# Fitting an antibody Fv to a haloacid dehalogenase-like hydrolase

## The starting design

The target is a haloacid dehalogenase-like hydrolase from Marinobacterium lutimaris, possibly a single domain of it. The binder is an antibody Fv.

Target sequence: MRAGVNPGARRYAPAAAIYVDVDATLLLGGCVNTTLVAWCRRQKAAGYSLVLWSSRGEAHARRAAKRAGAVDLFDAILSKPGYVVDDKQTRWMQYVTTVPVVPDADLPALQVDEA

Starting design: VH: QVQLQESGAELVRPGASVKLSCKASGYTSTYAFSNWVKQRPGQGLEWIGNIFPGDDYTNYNQKFKDKATLTVDKSSNTAYIQLSSPTSEDSAVYYCTRKDRFDEYWGQGTTLTVSA VL: DIQLTQSPALMSASPGEKVTMTCSASSSVNLFYWYQQKPRSSPKPWIYLTSKLESGVPARFSGSGSGTSYSLTISSMEAEDAATYYCQQTNFDTVTFGGGTKLELK

Folding the sequences together gives this model.
């Protein structure tokens, strides 16, 4: 898809903010995804804001950040929205880019106790 | 105060590999990119690539993948660029930078001249 | 690869004139920077994250833009503003520079 394809529509650049999920993302089988943490540190240095969020709520996300030694890495730690007030529903989602999860290939999914 | 001190001007013959250095003094986090930028006389800036000392992750501009090799020595806080098989097209000023979200530092530049 | 096209390549302005130069990206970007370079000197970071002025940059400078279209504006030209200005974008961890706009004092 080319940039600027829809210049006349409600169009603005994706915010320079990366939202990172907890389950099956930052934590894989309860283990910290250290490859993802390293990637996030690079993106923060590149200039992106980082938000950690979870459908299981802010407290769950904050515990995961603490286990990862990464509370200071995230600019915000939030619940994922359950309800959104928006004049365009969730049409902003069409401008969001999904980044594939990069699991920590050296961490077994079942090593929760080491976290 | 952070300062980036680049190695001195180099005059090399075509094909003679060259390695330029960039030493950071003062506080510099391993969570800042070390970048290299090329500027030919009278021309613009070209990004060569970067390296992240925290995990040694490197990225290259595809134009320079076969030309440049970036390394870092964390114990001396020195970044390096090695240019393979230099030609006259490689004659330029080479800048090093250190950059994170809020801070960006540039070296003074190293002039490389590849003799005909 | 994202390409940045700066316009105009060369421009002149008299003291006191408003100056606007542009930078267009081949696809949408959001980490965006400007650099000032004078002859025989290294580039200086000038504007970071689209609109934030680096320390020591005069308040007459401003940056704006989003998506594929960005601009640097000088509200009132000063002689010391004569320089070449480069735009830059970062796409995750890869970097692109524009070709530069040379601003001359008329």
């Amino acid at each position: 898809m080319r940039a600027g394809v829809n210049p006349g529509a409600r169009r603005y650049a994706p915010a320079a903010a990366i939202y990172v999920d907890v389950d099956a993302t930052l934590l894989l089988g309860g283990c910290v995804n250290t490859t993802l943490v390293a990637w996030c540190r690079r993106q923060k240095a590149a200039g992106y804001s980082l938000v950690l969020w979870s459908s299981r709520g802010e407290a769950h996300a904050r515990r995961a950040a603490k286990r990862a030694g990464a509370v200071d890495l995230f600019d915000a730690i939030l619940s994922k929205p359950g309800y959104v007030v928006d004049d365009k529903q969730t049409r902003w989602m069409q401008y969001v880019t999904t980044v594939p999860v990069v699991p920590d290939a050296d961490l077994p999914a079942l090593q929760v106790d080491e976290a | 105060q952070v300062q980036l001190q680049e190695s001195g001007a180099e005059l090399v013959r075509p094909g003679a590999s060259v390695k330029l250095s960039c030493k950071a003094s003062g506080y510099t986090s391993t969570y800042a990119f070390s970048n290299w930028v090329k500027q030919r006389p009278g021309q613009g800036l070209e990004w060569i690539g970067n390296i992240f000392p925290g995990d040694d992750y490197t990225n290259y501009n595809q134009k320079f993948k076969d030309k440049a090799t970036l390394t870092v020595d964390k114990s001396s806080n020195t970044a390096y660029i090695q240019l393979s098989s230099p030609t006259s097209e490689d004659s330029a000023v080479y800048y090093c930078t250190r950059k994170d979200r809020f801070d960006e530092y540039w070296g003074q530049g190293t002039t490389l001249t590849v003799s005909a | 690869d994202i390409q940045l096209t700066q316009s105009p390549a060369l421009m002149s302005a008299s003291p006191g004139e408003k100056v606007t130069m542009t930078c267009s990206a081949s696809s949408s970007v959001n980490l965006f920077y400007w650099y000032q370079q004078k002859p025989r000197s290294s580039p200086k970071p000038w504007i970071y994250l689209t609109s934030k002025l680096e320390s020591g940059v005069p308040a007459r400078f401003s940056g704006s833009g989003s998506g594929t279209s960005y601009s640097l504006t000088i509200s009132s030209m000063e002689a010391e503003d004569a320089a070449t200005y480069y735009c830059q974008q970062t796409n995750f961890d890869t970097v692109t520079f524009g070709g530069g706009t040379k601003l001359e004092l008329k």

All structures and binding outcomes here come from computation rather than measurement. Binder residues carry H: or L: for the heavy or light chain, numbered sequentially along each; target residues have no prefix.

The Fv sits over the end of a target helix and its neighbouring loops. H:Y31, H:F33, H:F52 and H:Y57 cover the helical face formed by R41, R42, A45 and A46, while H:D55 pairs with R42 and H:R101 reaches D75. L:N30, L:L31, L:Y33 and L:F92 span Q43, A46 to Y48, and the loop from P14 to A16.

Each step alters the template, the best design so far, and is compared with it.

## Step 1: D to N at position H:55, L to H at position L:31

Predicted affinity following these substitutions is lower, and the template stays. The first removes the charge that pairs with R42 in CDR-H2. The second puts a polar ring where CDR-L1 leucine lies against A16, A46, G47 and Y48. No reliable pose emerges, and either could be responsible.

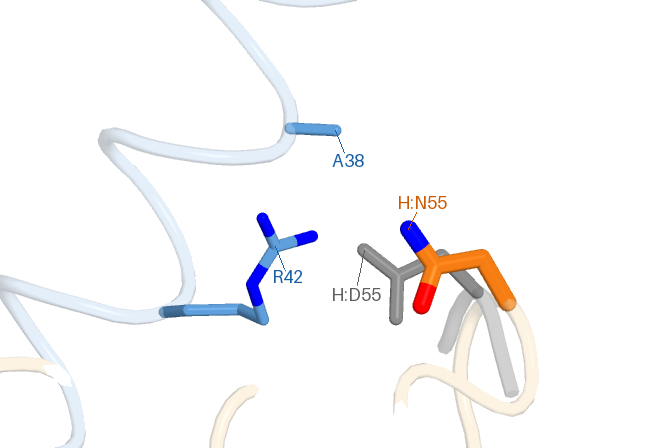
D to N at position H:55, overlaid on the template pose near A38 and R42, with the old side chain gray, the new orange and target residues blue. The close-ups each come from a single predicted structure, whose polar contacts are dashed; the text goes by what most predictions agree on, which may be fewer bonds.

## Step 2: Y to Q at position H:31, F to P at position L:92

The expectation is that this pair leaves binding about unchanged, so the template stays. Glutamine only grazes R41, where tyrosine packed. Proline, lacking a ring to cover Q43 and Y48, rests on A46 instead, and the backbone hydrogen bond to Y48 disappears. L:S28 gains V112 while L:N30 loosens its hold, though these shifts do not clearly explain the tie.

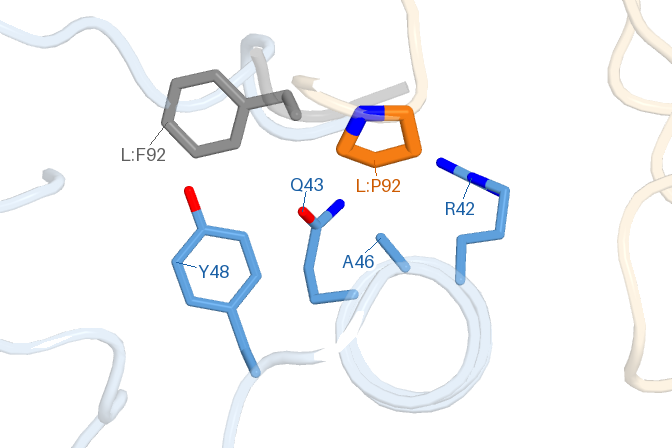
F to P at position L:92 near Q43, A46 and Y48, with the old binder overlaid on the new pose.

## Step 3: F to R at position H:52, Y to F at position H:57

Following these substitutions, the binder is predicted to bind far less tightly, with no dependable pose. H:F52 lies across R41, R42 and A45, so an arginine there probably meets repulsion. The effect of removing the hydroxyl from H:Y57, beside R42, cannot be separated out.

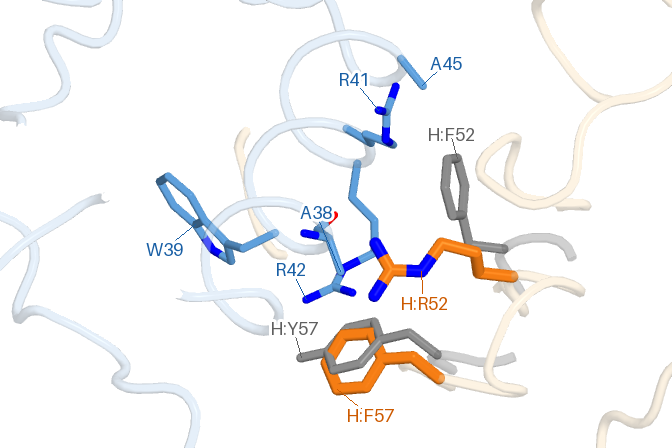
F to R at position H:52 and Y to F at position H:57, overlaid on the template pose near R41, R42 and A45.

## Step 4: D to E at position L:93

With this substitution included, the binder is expected to fall far short of the template. The CDR-L3 aspartate only brushes R42 and Q43, and glutamate keeps its charge while adding one carbon. The variant cannot be placed reliably, and the contacts do not explain why.

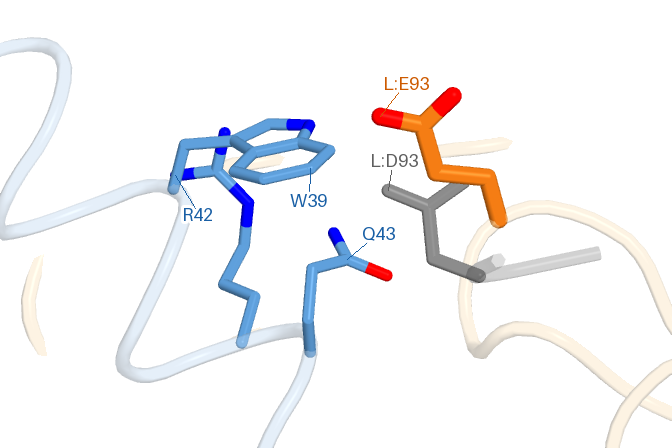
D to E at position L:93, overlaid on the template pose near W39, R42 and Q43.

## Step 5: F to T at position H:52

The threonine variant looks like a much worse binder in the prediction, and its pose is uncertain. This substitution comes alone, suggesting that a small polar side chain cannot replace the ring spanning A45 and the aliphatic stems of R41 and R42.

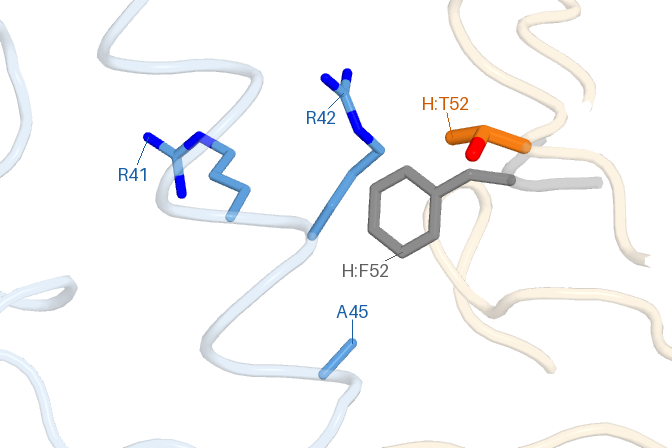
F to T at position H:52, overlaid on the template pose near R41, R42 and A45.

## Step 6: F to V at position H:33

Computed affinity following this substitution is far lower, with no settled pose. The CDR-H1 phenylalanine covers R42, A45 and A46. Valine is also hydrophobic, but probably too short to reach a surface made largely of alanines.

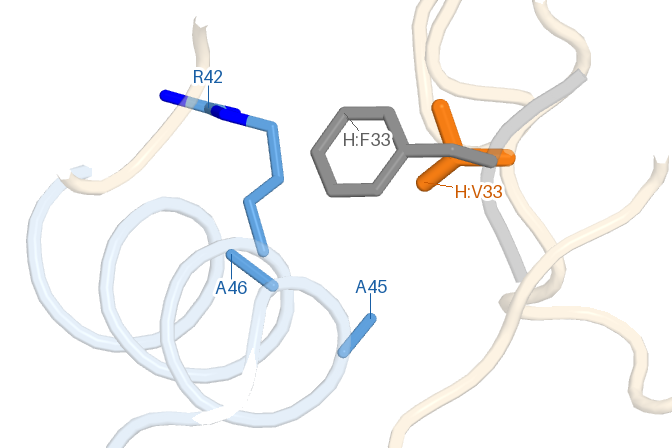
F to V at position H:33, overlaid on the template pose near R42, A45 and A46.

## Step 7: F to V at position H:33, N to S at position L:30

This pair is expected to weaken binding greatly and gives no trustworthy pose. L:N30 hydrogen-bonds to the backbone of P14 and A15, which the shorter serine might miss. Valine alone already produces a large drop, however, so serine's effect remains unknown.

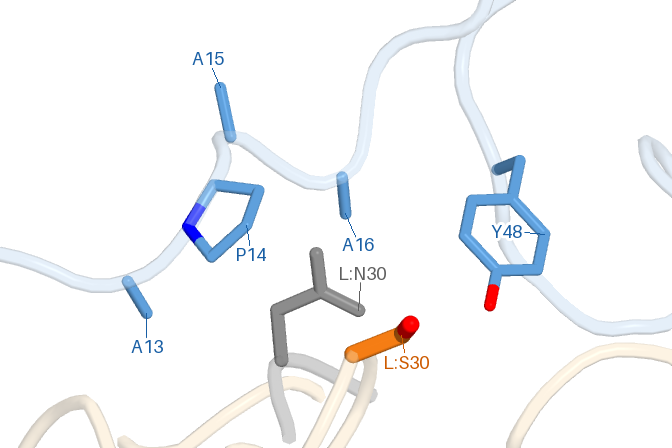
N to S at position L:30, overlaid on the template pose near P14, A15 and A16.

## Step 8: F to S at position H:33, S to A at position L:27

Following these substitutions, the binder is modelled to bind much less tightly, without a clear pose. L:S27 has no lasting target contact, making the loss of the H:F33 ring the likelier cause.

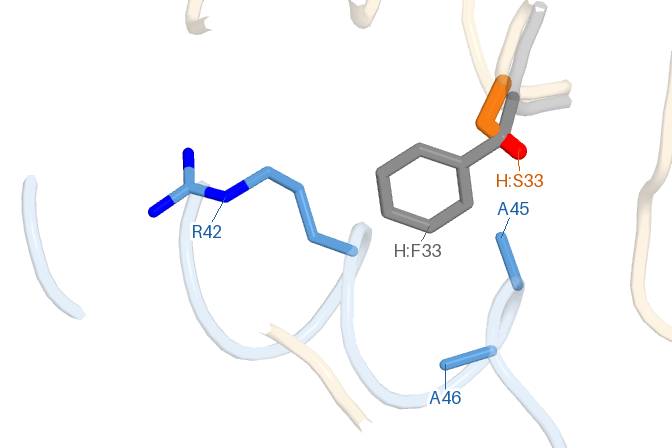
F to S at position H:33, overlaid on the template pose near R42, A45 and A46.

## Step 9: F to N at position H:33

With asparagine here, the binder is predicted to trail the template badly, and its placement is unresolved. A polar amide suits the methyl groups of A45 and A46 poorly. Valine, serine and asparagine together point to a need for nonpolar bulk.

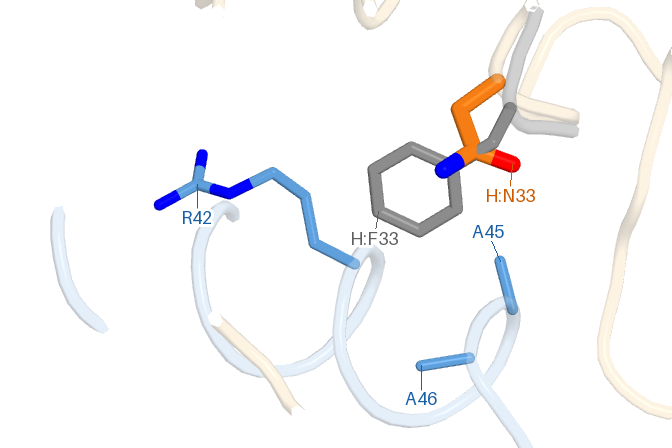
F to N at position H:33, overlaid on the template pose near R42, A45 and A46.

## Step 10: T to D at position L:90

The aspartate variant looks far worse in predicted binding and has no reliable pose. Threonine sits at the fringe of A46 and Y48, neither of which offers a positive charge. An unpaired carboxylate may be costly there, or may disturb CDR-L3.

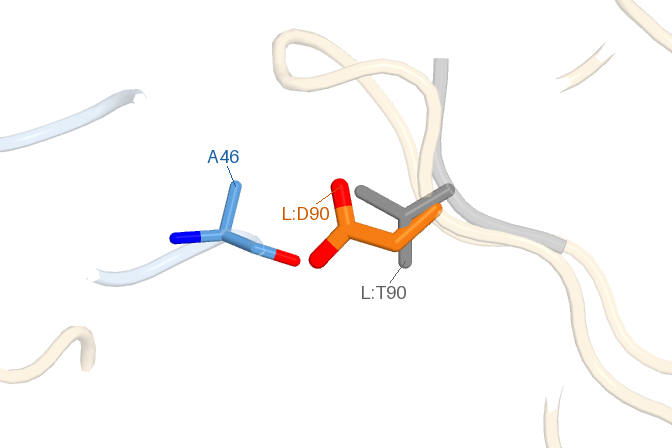
T to D at position L:90, overlaid on the template pose near A46.

## Step 11: Y to N at position H:57

Predicted affinity following this substitution is higher, and the variant becomes the template. Asparagine still packs against R42, but the surroundings change. L:D93 now forms a salt bridge with R42 and a hydrogen bond with Q43, and H:R101 no longer sits unfavourably close to the like charge of K44. The smaller side chain plausibly lets the Fv settle differently around the helix.

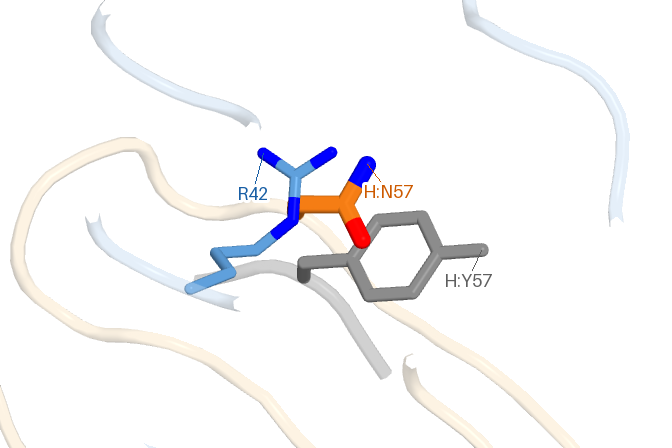
Y to N at position H:57 beside R42.

## Step 12: F to Y at position H:33, D to R at position H:100

The expectation is that this pair weakens binding relative to the new template. Tyrosine keeps the ring contacts with R42, A45 and A46, whereas the CDR-H3 arginine only skims A45, where aspartate packed. L:L31 also loses A16, and L:F92 its hydrogen bond to Y48. Extra positive charge near this basic helix may be the cause, but neither substitution is tested alone.

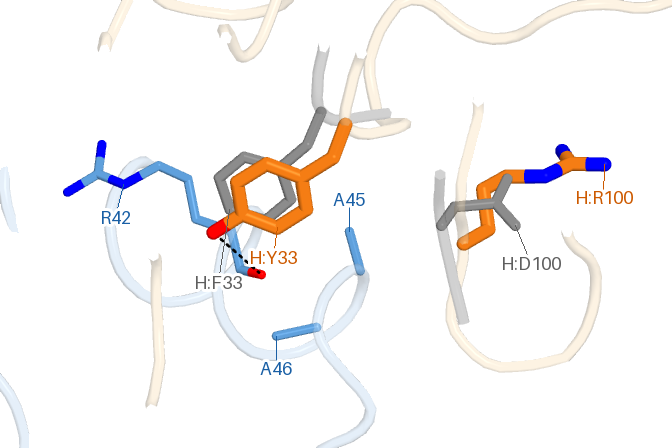
F to Y at position H:33 and D to R at position H:100 near R42, A45 and A46.

## Step 13: D to L at position L:93

Following this substitution, the binder is predicted to bind far less tightly. Leucine touches R42 but can make neither the salt bridge nor the hydrogen bond to Q43. Neighbouring L:F92 gains V112 but slips off W39 and Q43. In this template, the carboxylate appears to anchor CDR-L3.

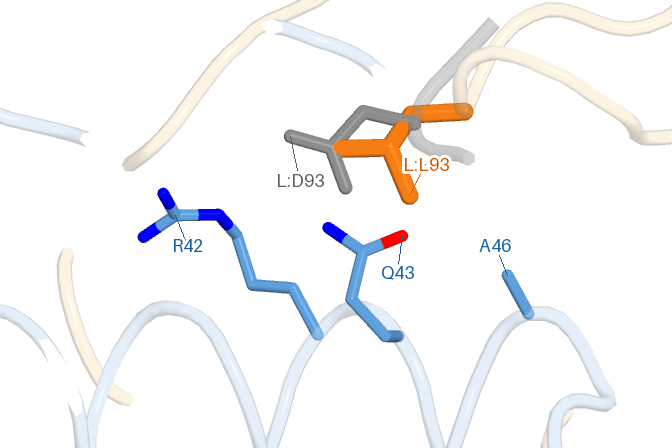
D to L at position L:93 near R42, Q43 and A46.

## Step 14: L to Q at position L:31

With glutamine here, the binder is expected to underperform the template by a wide margin, and no convincing pose appears. Leucine fills a largely nonpolar patch formed by A16, A46, G47 and Y48, where an amide probably sheds water without finding partners.

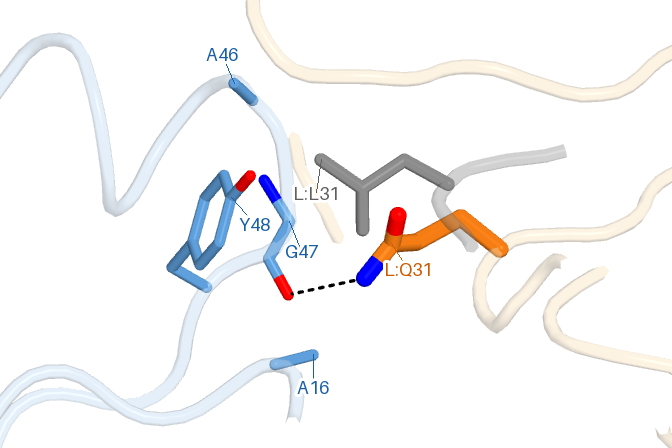
L to Q at position L:31 near A16, A46, G47 and Y48.

## Step 15: R to D at position H:101, F to W at position L:92

This variant looks like a far weaker predicted binder, with an uncertain pose. H:R101 pairs with D75 and hydrogen-bonds to the Y48 backbone; aspartate would face D75 with a like charge. Tryptophan may also crowd the space that L:F92 now occupies among I18, W39, Q43, Y48 and L110. Their effects cannot be separated.

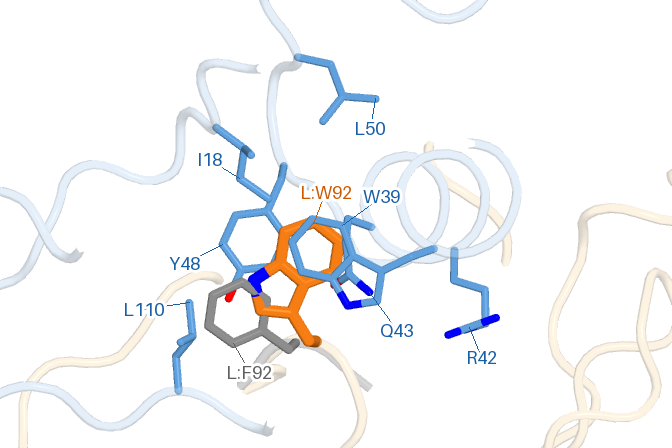
F to W at position L:92, overlaid on the template pose near I18, W39, Q43, Y48 and L110.

## Step 16: L to T at position L:31, Y to F at position L:33

Modelled affinity following these substitutions is far lower, and no pose is well supported. Threonine offers less nonpolar surface than leucine, while phenylalanine lacks the hydroxyl with which L:Y33 can bond to the A46 backbone. Either loss could matter.

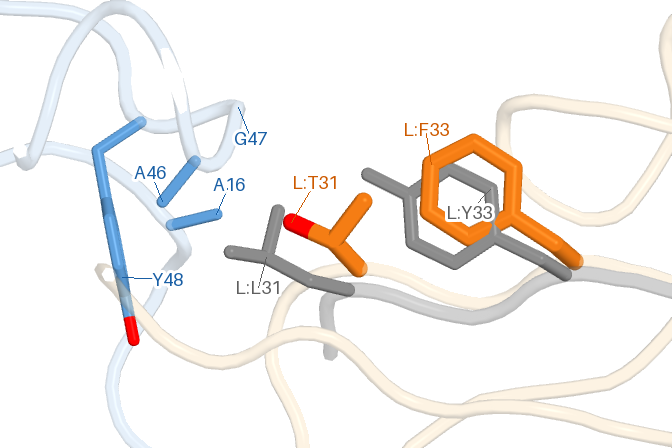
L to T at position L:31 and Y to F at position L:33, overlaid on the template pose near A16, A46, G47 and Y48.

## Step 17: Y to E at position H:31, D to E at position L:93

This pair is predicted to strengthen binding, and it becomes the template. H:E31 keeps the packing against R41 and adds a salt bridge. L:E93 retains the bonds to R42 and Q43 and now also packs along R42. The same L:93 substitution fares badly in step 4, so its effect may depend on H:N57, H:E31 or both. Neither glutamate can be credited alone.

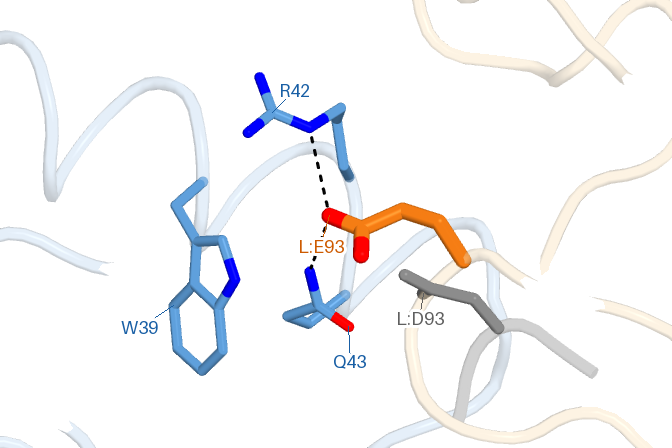
D to E at position L:93 near W39, R42 and Q43.

## The final design

The best design carries Y to N at position H:57, Y to E at position H:31 and D to E at position L:93. Its predicted binding is far better than the starting design's, with moderate confidence in the interface.

Final design: VH: QVQLQESGAELVRPGASVKLSCKASGYTSTEAFSNWVKQRPGQGLEWIGNIFPGDDNTNYNQKFKDKATLTVDKSSNTAYIQLSSPTSEDSAVYYCTRKDRFDEYWGQGTTLTVSA VL: DIQLTQSPALMSASPGEKVTMTCSASSSVNLFYWYQQKPRSSPKPWIYLTSKLESGVPARFSGSGSGTSYSLTISSMEAEDAATYYCQQTNFETVTFGGGTKLELK

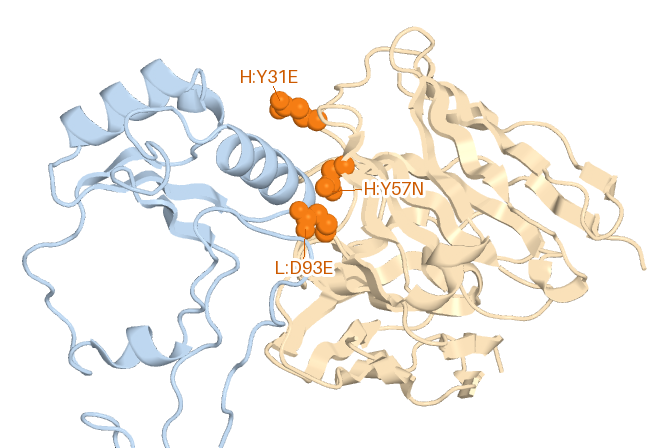
The final complex, with the target pale blue, the binder pale orange and the substituted side chains as orange spheres.

## What the target wants

The predictions favor a nonpolar centre bordered by complementary charges. Aromatic rings at H:33 and H:52 cover the helix around A45, and leucine at L:31 fits beside A16 and Y48. Acidic residues at H:31, H:55 and L:93 meet R41 and R42, with asparagine preferred to tyrosine at H:57. H:R101 pairs with D75, and L:N30 and L:Y33 bond to target backbone, although these three, like H:D55, are changed only in combination.

The predictions disfavor small or polar replacements at H:33, H:52 and L:31, aspartate at L:90, leucine at L:93 and, less certainly, added positive charge near the helix. Even a conservative substitution needs judging in the design that carries it.